# Tuning a minibinder against a thioesterase domain

The starting design is a 63-residue minibinder that sets its first strand and first helix against a thioesterase domain-containing protein from Actinomycetes.

Starting binder: SRVARIKATNLSPERIEGVLRFLFSEVFPLIAEGDITIWVVRDGEEEALAVFNQKEGTLDIIH

Target: MARITQDDISSLAPYVRTLGVVFEELSAERVRARLPFTVALTTTGGGLHGGALMGLADVVAAVCAMLGGPPDALPATVESSTHFLRPARTDVVATARPLRSGRTTVVEVDVHDGEGVLCARVTQVVSVR

This is the structural model for those sequences.
Amino acid sequence: MARITQDDISSLAPYVRTLGVVFEELSAERVRARLPFTVALTTTGGGLHGGALMGLADVVAAVCAMLGGPPDALPATVESSTHFLRPARTDVVATARPLRSGRTTVVEVDVHDGEGVLCARVTQVVSVR
Amino acid sequence: SRVARIKATNLSPERIEGVLRFLFSEVFPLIAEGDITIWVVRDGEEEALAVFNQKEGTLDIIH
């Protein structure tokens, strides 16, 4: 039987190379992860591409919602609202926390750069089933 | 290879494994090339608790 391999994934999503997301803290109250700055993830203005920041926030919010839900429940993003506040030109850190837990979990994610500047804020609605 | 250190607070090893397996299945295309050694520091333990092998698609919990 055919299986999806690393080579298949790379050929299907050539823009999604390695983001290099590094998880640092996991708890039911807070999830924190870092995204190293690389030129491959930049946009025309020299900051990190908004899609990379959204991808970081999405995965961190998913884990945050998962930890607040039943064992073995899987997260699914229902809605995401992102406000890009300043360009991010350093490594960034995403910190996710639940605003409301349950089968529908609302997560707030703050993205700060290496100087502690808030570069993006994401409110994410996640279904946990 | 890269090293990641994750501080886990008030989470069982089964919960941590579940999170790592979810990340492997959903985040795999976004992780850097090569193997990633994941150090999970759980409630005062300071040794590696998991090794994530990207090529083999395996997650090993270290006891």
């Amino acid at each position: 039987m055919a299986r999806i391999t690393q080579d298949d994934i790379s050929s299907l999503a050539p823009y999604v190379r390695t983001l290099g997301v590094v998880f640092e803290e996991l708890s039911a109250e807070r999830v924190r992860a870092r995204l190293p700055f690389t030129v491959a993830l930049t946009t025309t203005g020299g900051g990190l591409h908004g899609g990379a920041l959204m991808g970081l926030a999405d995965v961190v919010a998913a884990v945050c919602a998962m930890l607040g839900g039943p064992p073995d429940a899987l997260p699914a993003t229902v809605e995401s609202s992102t406000h890009f506040l300043r360009p991010a030109r350093t490594d960034v850190v995403a910190t996710a926390r639940p605003l409301r837990s349950g089968r529908t979990t609302v997560v707030e994610v703050d993205v700060h750069d290496g100087e502690g500047v808030l570069c993006a804020r994401v409110t994410q609605v996640v279904s946990v089933r | 290879s890269r090293v990641a250190r994750i501080k886990a607070t008030n989470l069982s090893p089964e919960r941590i494994e579940g999170v790592l397996r979810f990340l492997f299945s959903e985040v795999f295309p976004l992780i850097a090339e090569g193997d990633i050694t994941i150090w999970v520091v759980r409630d005062g333990e300071e040794e590696a608790l998991a090794v994530f092998n990207q090529k083999e698609g395996t997650l090993d919990i270290i006891h």

Binder Lys7 and Thr9 pair, backbone to backbone, with the target strand carrying Glu24 and Leu26. On the binder's helix, Val19, Phe22, Leu23 and Val27 cover a hydrophobic surface that includes target Val59, Val63 and Leu67.

All structures and binding effects here are computed and would need testing in the laboratory. Each mutant is made from the best binder so far, the incumbent, and compared with it.

## 1. A8L and R15I

What happens with leucine in the first strand and isoleucine in the first helix?

Result: Predicted binding is reduced, and the starting design stays. Binder Ala8 only grazes target Leu26, whereas Arg15 hydrogen-bonds to the backbone of target Leu67 and Gly69. Isoleucine's side chain cannot form such bonds, which may explain why the mutant has no reliable placement, though either substitution could be responsible.

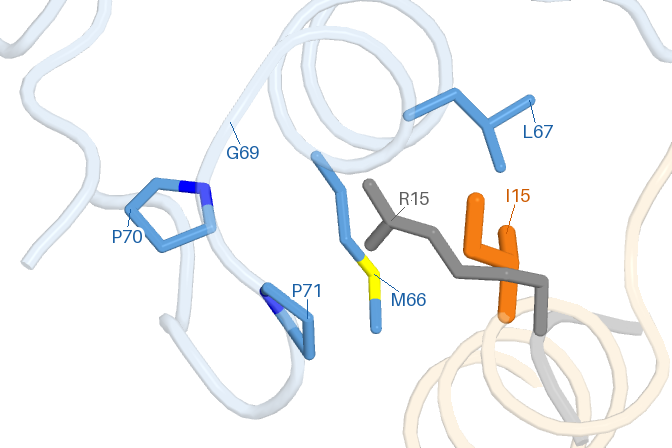
R15I, overlaid on the earlier pose near target Leu67, Gly69 and Pro71, with the old side chain gray, the new one orange and target residues blue. Throughout, dashed lines are the polar contacts of just the one model drawn; the text counts only contacts that most of the models share.

## 2. K7G

How does glycine fare in the first strand?

Result: The mutant underperforms in silico and is dropped. Binder Lys7 pairs with target Glu24 and Leu26 through its backbone. Glycine could make the same bonds, yet no convincing complex emerges, perhaps because its flexibility loosens the strand.

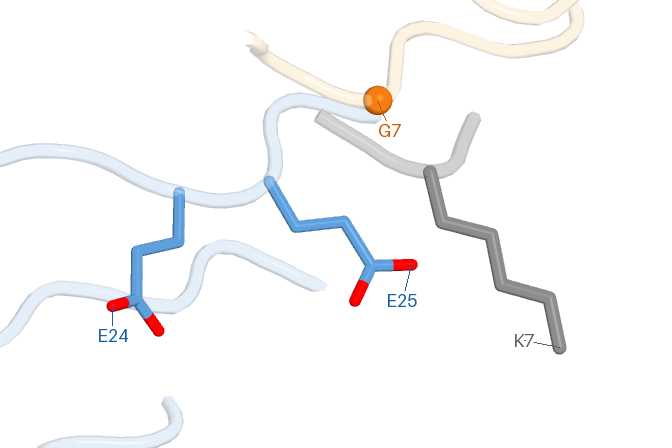
K7G beside target Glu24 and Glu25.

## 3. F22E

What does glutamate do at this helix position?

Result: Predicted binding is weaker, so Phe22 stays. Its ring rests against target Ala62, Val63, Met66 and Pro75. Burying a charge among these nonpolar groups is probably costly, and the mutant's position is uncertain.

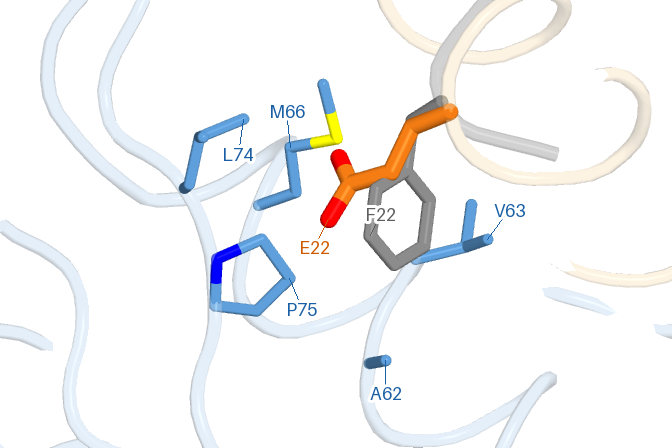
F22E, overlaid on the earlier pose, among target Ala62, Val63, Met66 and Pro75.

## 4. F22A

How does alanine compare at the same site?

Result: It also comes out behind the incumbent in the prediction, with no dependable pose. Alanine adds no charge, so losing the ring's broad contact with the target patch seems harmful in itself.

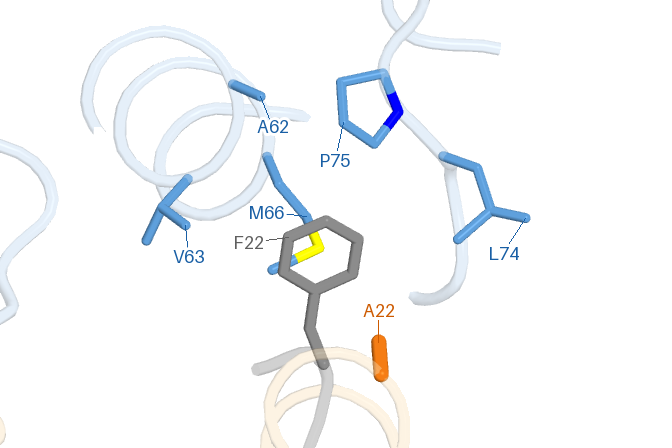
F22A facing target Ala62, Val63, Met66 and Pro75.

## 5. I6K

What follows when lysine replaces this strand isoleucine?

Result: The mutant is predicted to bind worse and is set aside. Binder Ile6 nestles against target Phe23 and Leu26, while the lysine version finds no clear fit. A branched, nonpolar side chain likely suits both the strand and these neighbours better than a charged one.

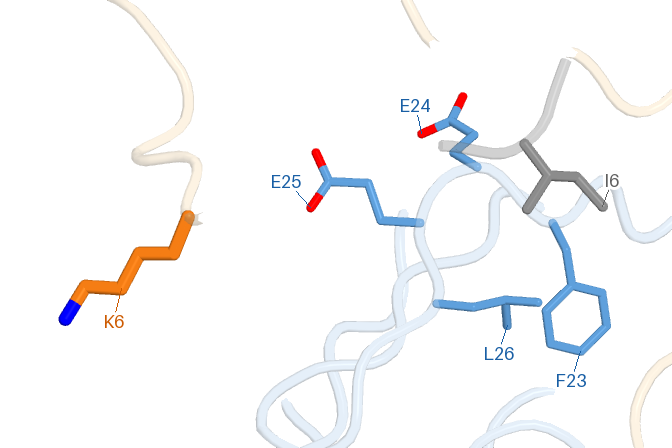
I6K, overlaid on the earlier pose, near target Phe23 and Leu26.

## 6. P29V and E33S

How do these loop substitutions affect the design?

Result: Predicted binding is reduced, and neither is kept. Binder Pro29 touches target Ile9, and binder Glu33 has no consistent partner. The mutant cannot be placed reliably. Losing proline's rigidity may unsettle the loop, but the two effects are not separated.

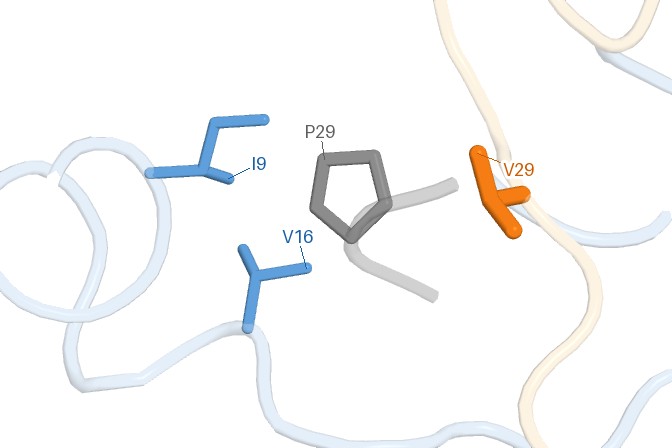
P29V, overlaid on the earlier pose, near target Ile9 and Val16.

## 7. I6P and A8M

What do proline and methionine do in the first strand?

Result: The pair underperforms in silico and is discarded. Binder Ile6 lies against target Phe23 and Leu26, with Ala8 at the margin, but the mutant has no well-defined interface. Proline lacks a backbone NH and distorts strands, making it the likelier, though unproven, cause.

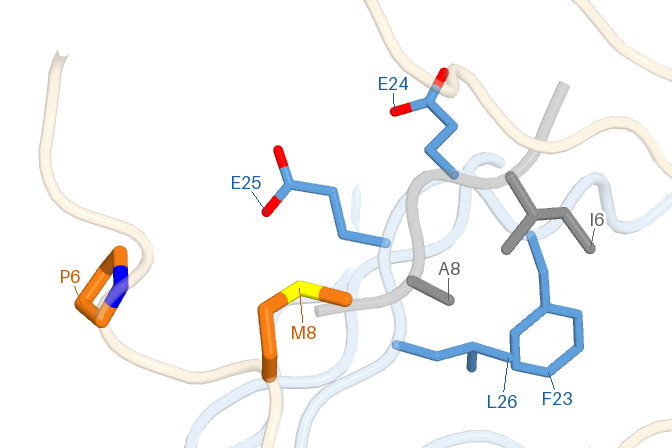
I6P and A8M, overlaid on the earlier pose, along target Phe23 to Leu26.

## 8. L11V and F28G

What is the effect of shortening two loop side chains?

Result: Predicted binding is weaker, leaving the incumbent in place. Binder Leu11 fits against target Leu26, Ser27 and Leu67, while binder Phe28 brushes target Gln6. Valine may reach less far, or glycine may slacken its loop; the mutant's uncertain pose settles neither possibility.

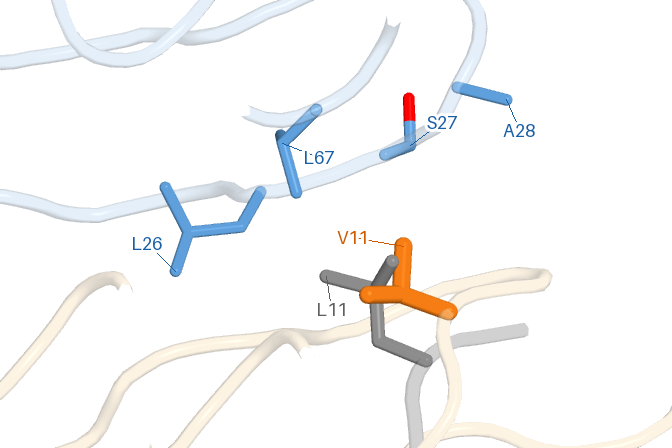
L11V near target Leu26, Ser27 and Leu67.

## 9. A8E

How does glutamate fare in place of this strand alanine?

Result: The mutant comes out behind in the prediction, so Ala8 stays. Its faint contact with target Leu26 hardly explains this, and the mutant offers no trustworthy pose. Crowding, or repulsion from target Glu25, is possible.

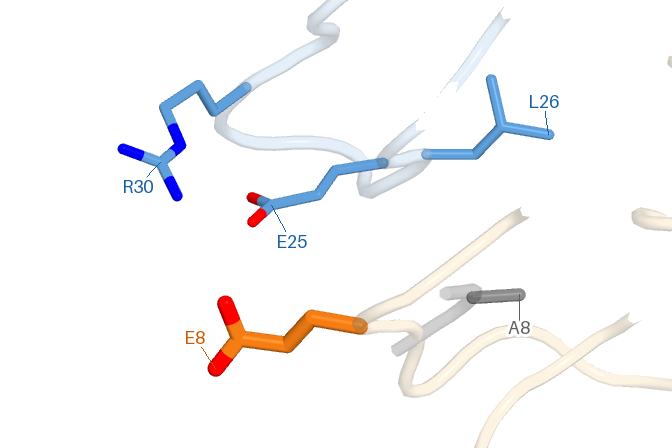
A8E, overlaid on the earlier pose, near target Glu25, Leu26 and Arg30.

## 10. G18N and L30R

What happens with asparagine in the helix and arginine in the following loop?

Result: Predicted binding is improved, and this mutant becomes the incumbent. Where binder Gly18 only skims target Met66, Asn18 hydrogen-bonds to the backbone of target Pro71 and Ala73 and leans on Asp72. Binder Arg30, like the leucine before it, scarcely meets target Arg17.

Elsewhere, binder Glu14 and Arg15 gain contact with target Pro71, and binder Leu59 with target Ile4, while Pro29 leaves target Ile9. The asparagine's bonds are a plausible cause, but this pair cannot establish that.

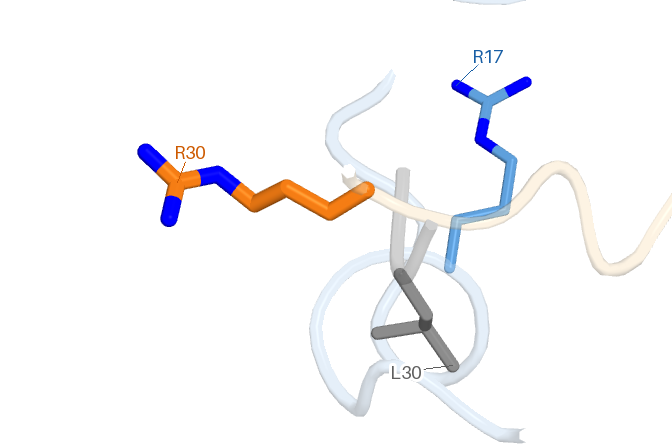
L30R near target Arg17, with the earlier binder overlaid on the mutant's pose.

## 11. K7E and F22Y

How do a charge reversal in the strand and a tyrosine in the helix work together?

Result: The mutant is predicted to bind worse and is not kept. In the incumbent, Lys7 pairs with the target strand and Phe22 covers the patch around target Val63. Both roles look chemically open to the replacements, yet no reliable complex appears. The contacts leave this unexplained.

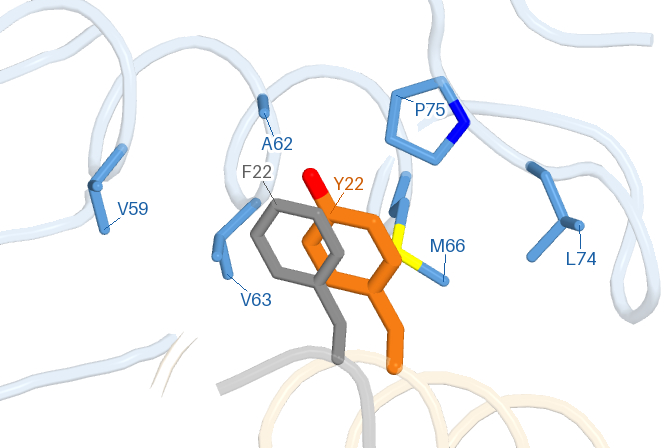
F22Y among target Val59, Val63, Met66 and Pro75.

## 12. K7E

What does the charge reversal do alone?

Result: Predicted binding is essentially unchanged, and Lys7 is retained. Binder Glu7 keeps the backbone bonds to target Glu24 and Leu26. Taken with K7G, this suggests that strand shape matters more here than charge.

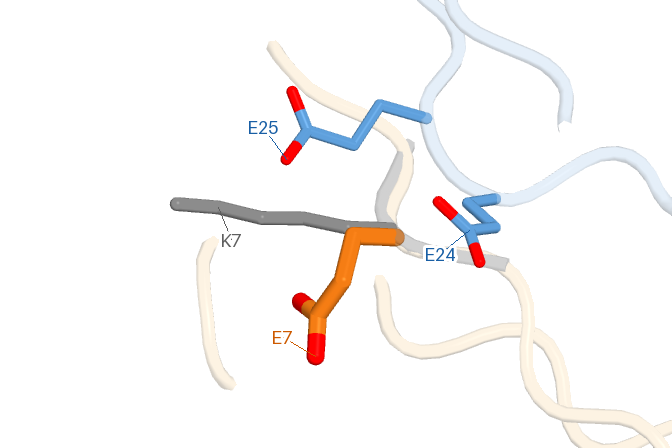
K7E beside target Glu24 and Glu25.

## 13. F22Y and E45D

How does the tyrosine fare alongside a shorter acidic loop residue?

Result: The mutant is about level in the prediction, so the incumbent stands. Binder Tyr22 covers the same patch as phenylalanine, and position 45 has no lasting target contact either way. Binder Ser25 now reaches target Ile9, and binder Phe28 and Arg30 reach target Gln6, without evident benefit.

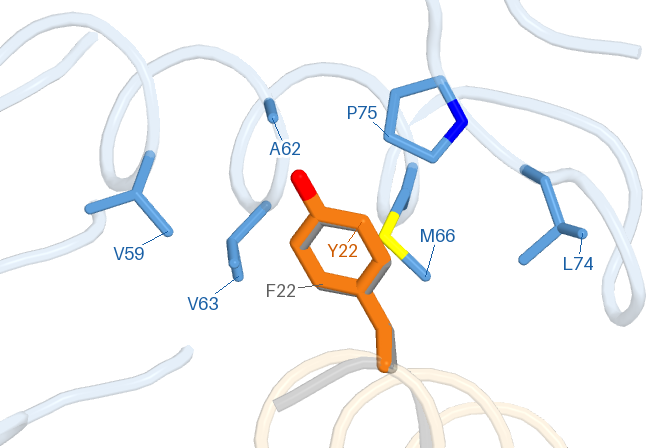
F22Y facing target Ala62, Val63, Met66 and Pro75.

## 14. F22Y

What does the tyrosine do by itself?

Result: Predicted binding is about the same, and Phe22 stays. Tyrosine preserves the contacts with target Ala62, Val63, Met66 and Pro75, and binder Arg30 gains a salt bridge to target Asp7. Either aromatic ring appears to serve. K7E and F22Y are thus each tolerated alone, although together they underperform in silico.

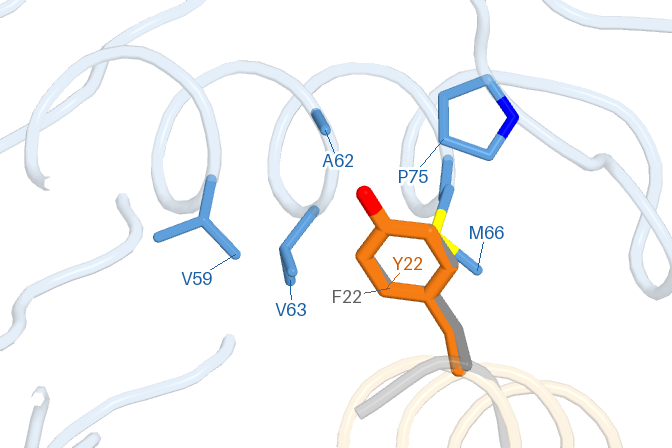
F22Y near target Val59, Ala62, Val63, Met66 and Pro75.

## 15. A4E and N18G

What follows from glutamate in the first strand and a return to glycine in the helix?

Result: Predicted binding is far stronger, making this the incumbent. Binder Ala4 has no regular partner, but Glu4 lies against target Val22 and forms a salt bridge with target Arg34. Gly18 gives up the asparagine's hydrogen bonds and merely brushes target Met66.

Binder Val19 trades target Val63 for Met66, while binder Arg15 and Phe22 lose target Pro71 and Ala62, respectively. The salt bridge could account for the gain, but this mutant alone cannot show whether glycine helps or hinders.

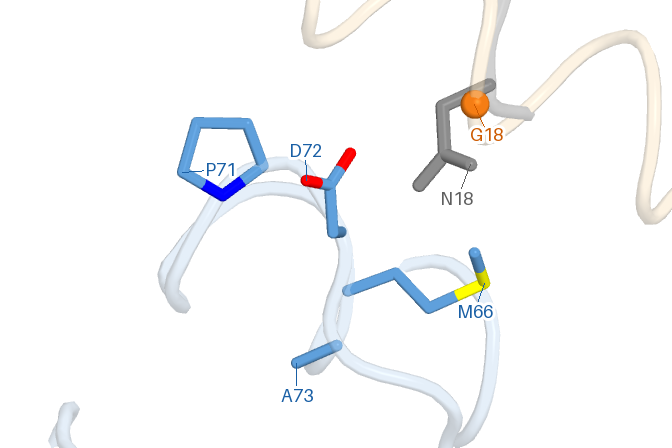
N18G near target Met66, Pro71, Asp72 and Ala73.

## 16. R30W and D60F

What happens when aromatics replace charges in a loop and the fourth strand?

Result: The mutant comes out far behind in the prediction and is dropped. Binder Arg30 rests against target Arg17 despite their like charges, and binder Asp60 forms a salt bridge with target Arg3. The mutant has no credible placement. Losing that bridge, adding bulky rings, or both may outweigh any relief from repulsion.

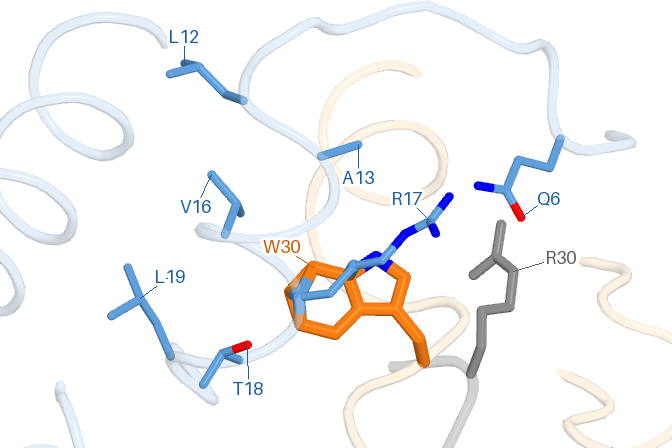
R30W near target Gln6, Val16 and Arg17.

## 17. G18N

How does asparagine compare with glycine when Glu4 is present?

Result: The mutant outperforms the incumbent in silico and replaces it. In place of glycine's faint touch on target Met66, Asn18 hydrogen-bonds to the backbone of target Pro71 and Ala73 and sits against Pro71 and Asp72. Binder Arg15 shifts its packing from target Leu67 to Pro71, and binder Val19 gains target Leu26.

This single substitution isolates the benefit of asparagine, whose amide likely suits the target loop's exposed backbone. It also implies that A4E drives the gain in mutant 15, despite N18G.

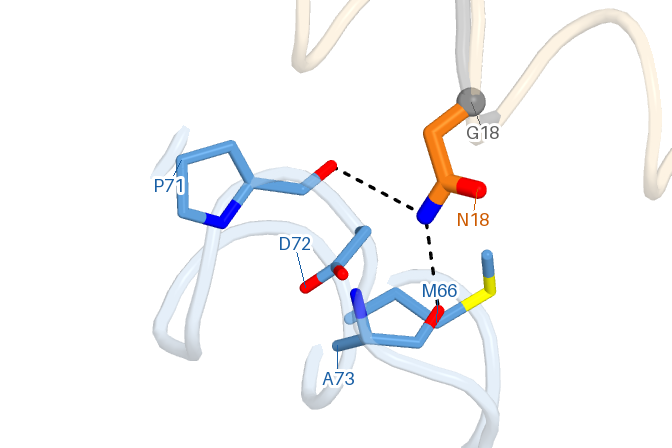
G18N near target Met66, Pro71, Asp72 and Ala73.

## What this target wants from a binder

The best design overall is mutant 17, which carries A4E, G18N and L30R. It is predicted to bind far better than the start, with a confidently modelled interface.

Final binder: SRVERIKATNLSPERIENVLRFLFSEVFPRIAEGDITIWVVRDGEEEALAVFNQKEGTLDIIH

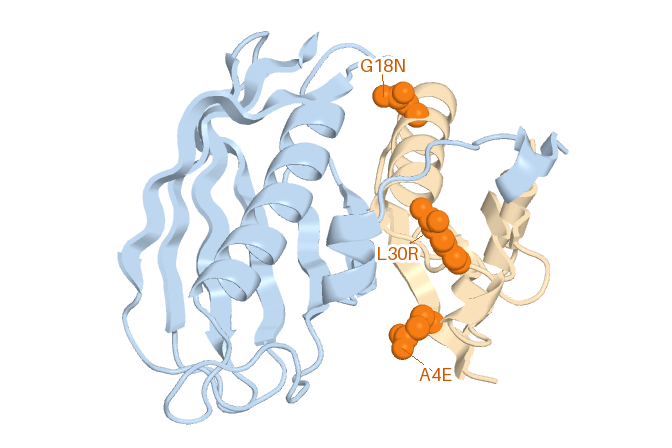
The final complex, with the target pale blue, the binder pale orange and side chains that differ from the start as orange spheres.

Along the binder's first strand, the predictions favor glutamate at position 4 opposite target Arg34, nonpolar isoleucine at 6, and alanine at 8. Positions 7 and 9 supply backbone pairing, and 7 accepts either lysine or glutamate when changed alone.

On the helix, they favor asparagine at 18 for the target's loop backbone and an aromatic ring at 22 for its hydrophobic patch. Binder Leu11, Arg15, Pro29 and Asp60 look worth keeping, although each is changed only in a pair, and Arg30 has no demonstrated benefit of its own. The final model also shows binder Phe24 and the fourth strand holding the target's N-terminal segment.

The predictions argue against glycine at 7, lysine at 6, glutamate at 8, a small or acidic residue at 22, and probably proline in the pairing strand. They also disfavor combining K7E with F22Y, so substitutions tolerated separately still need checking together.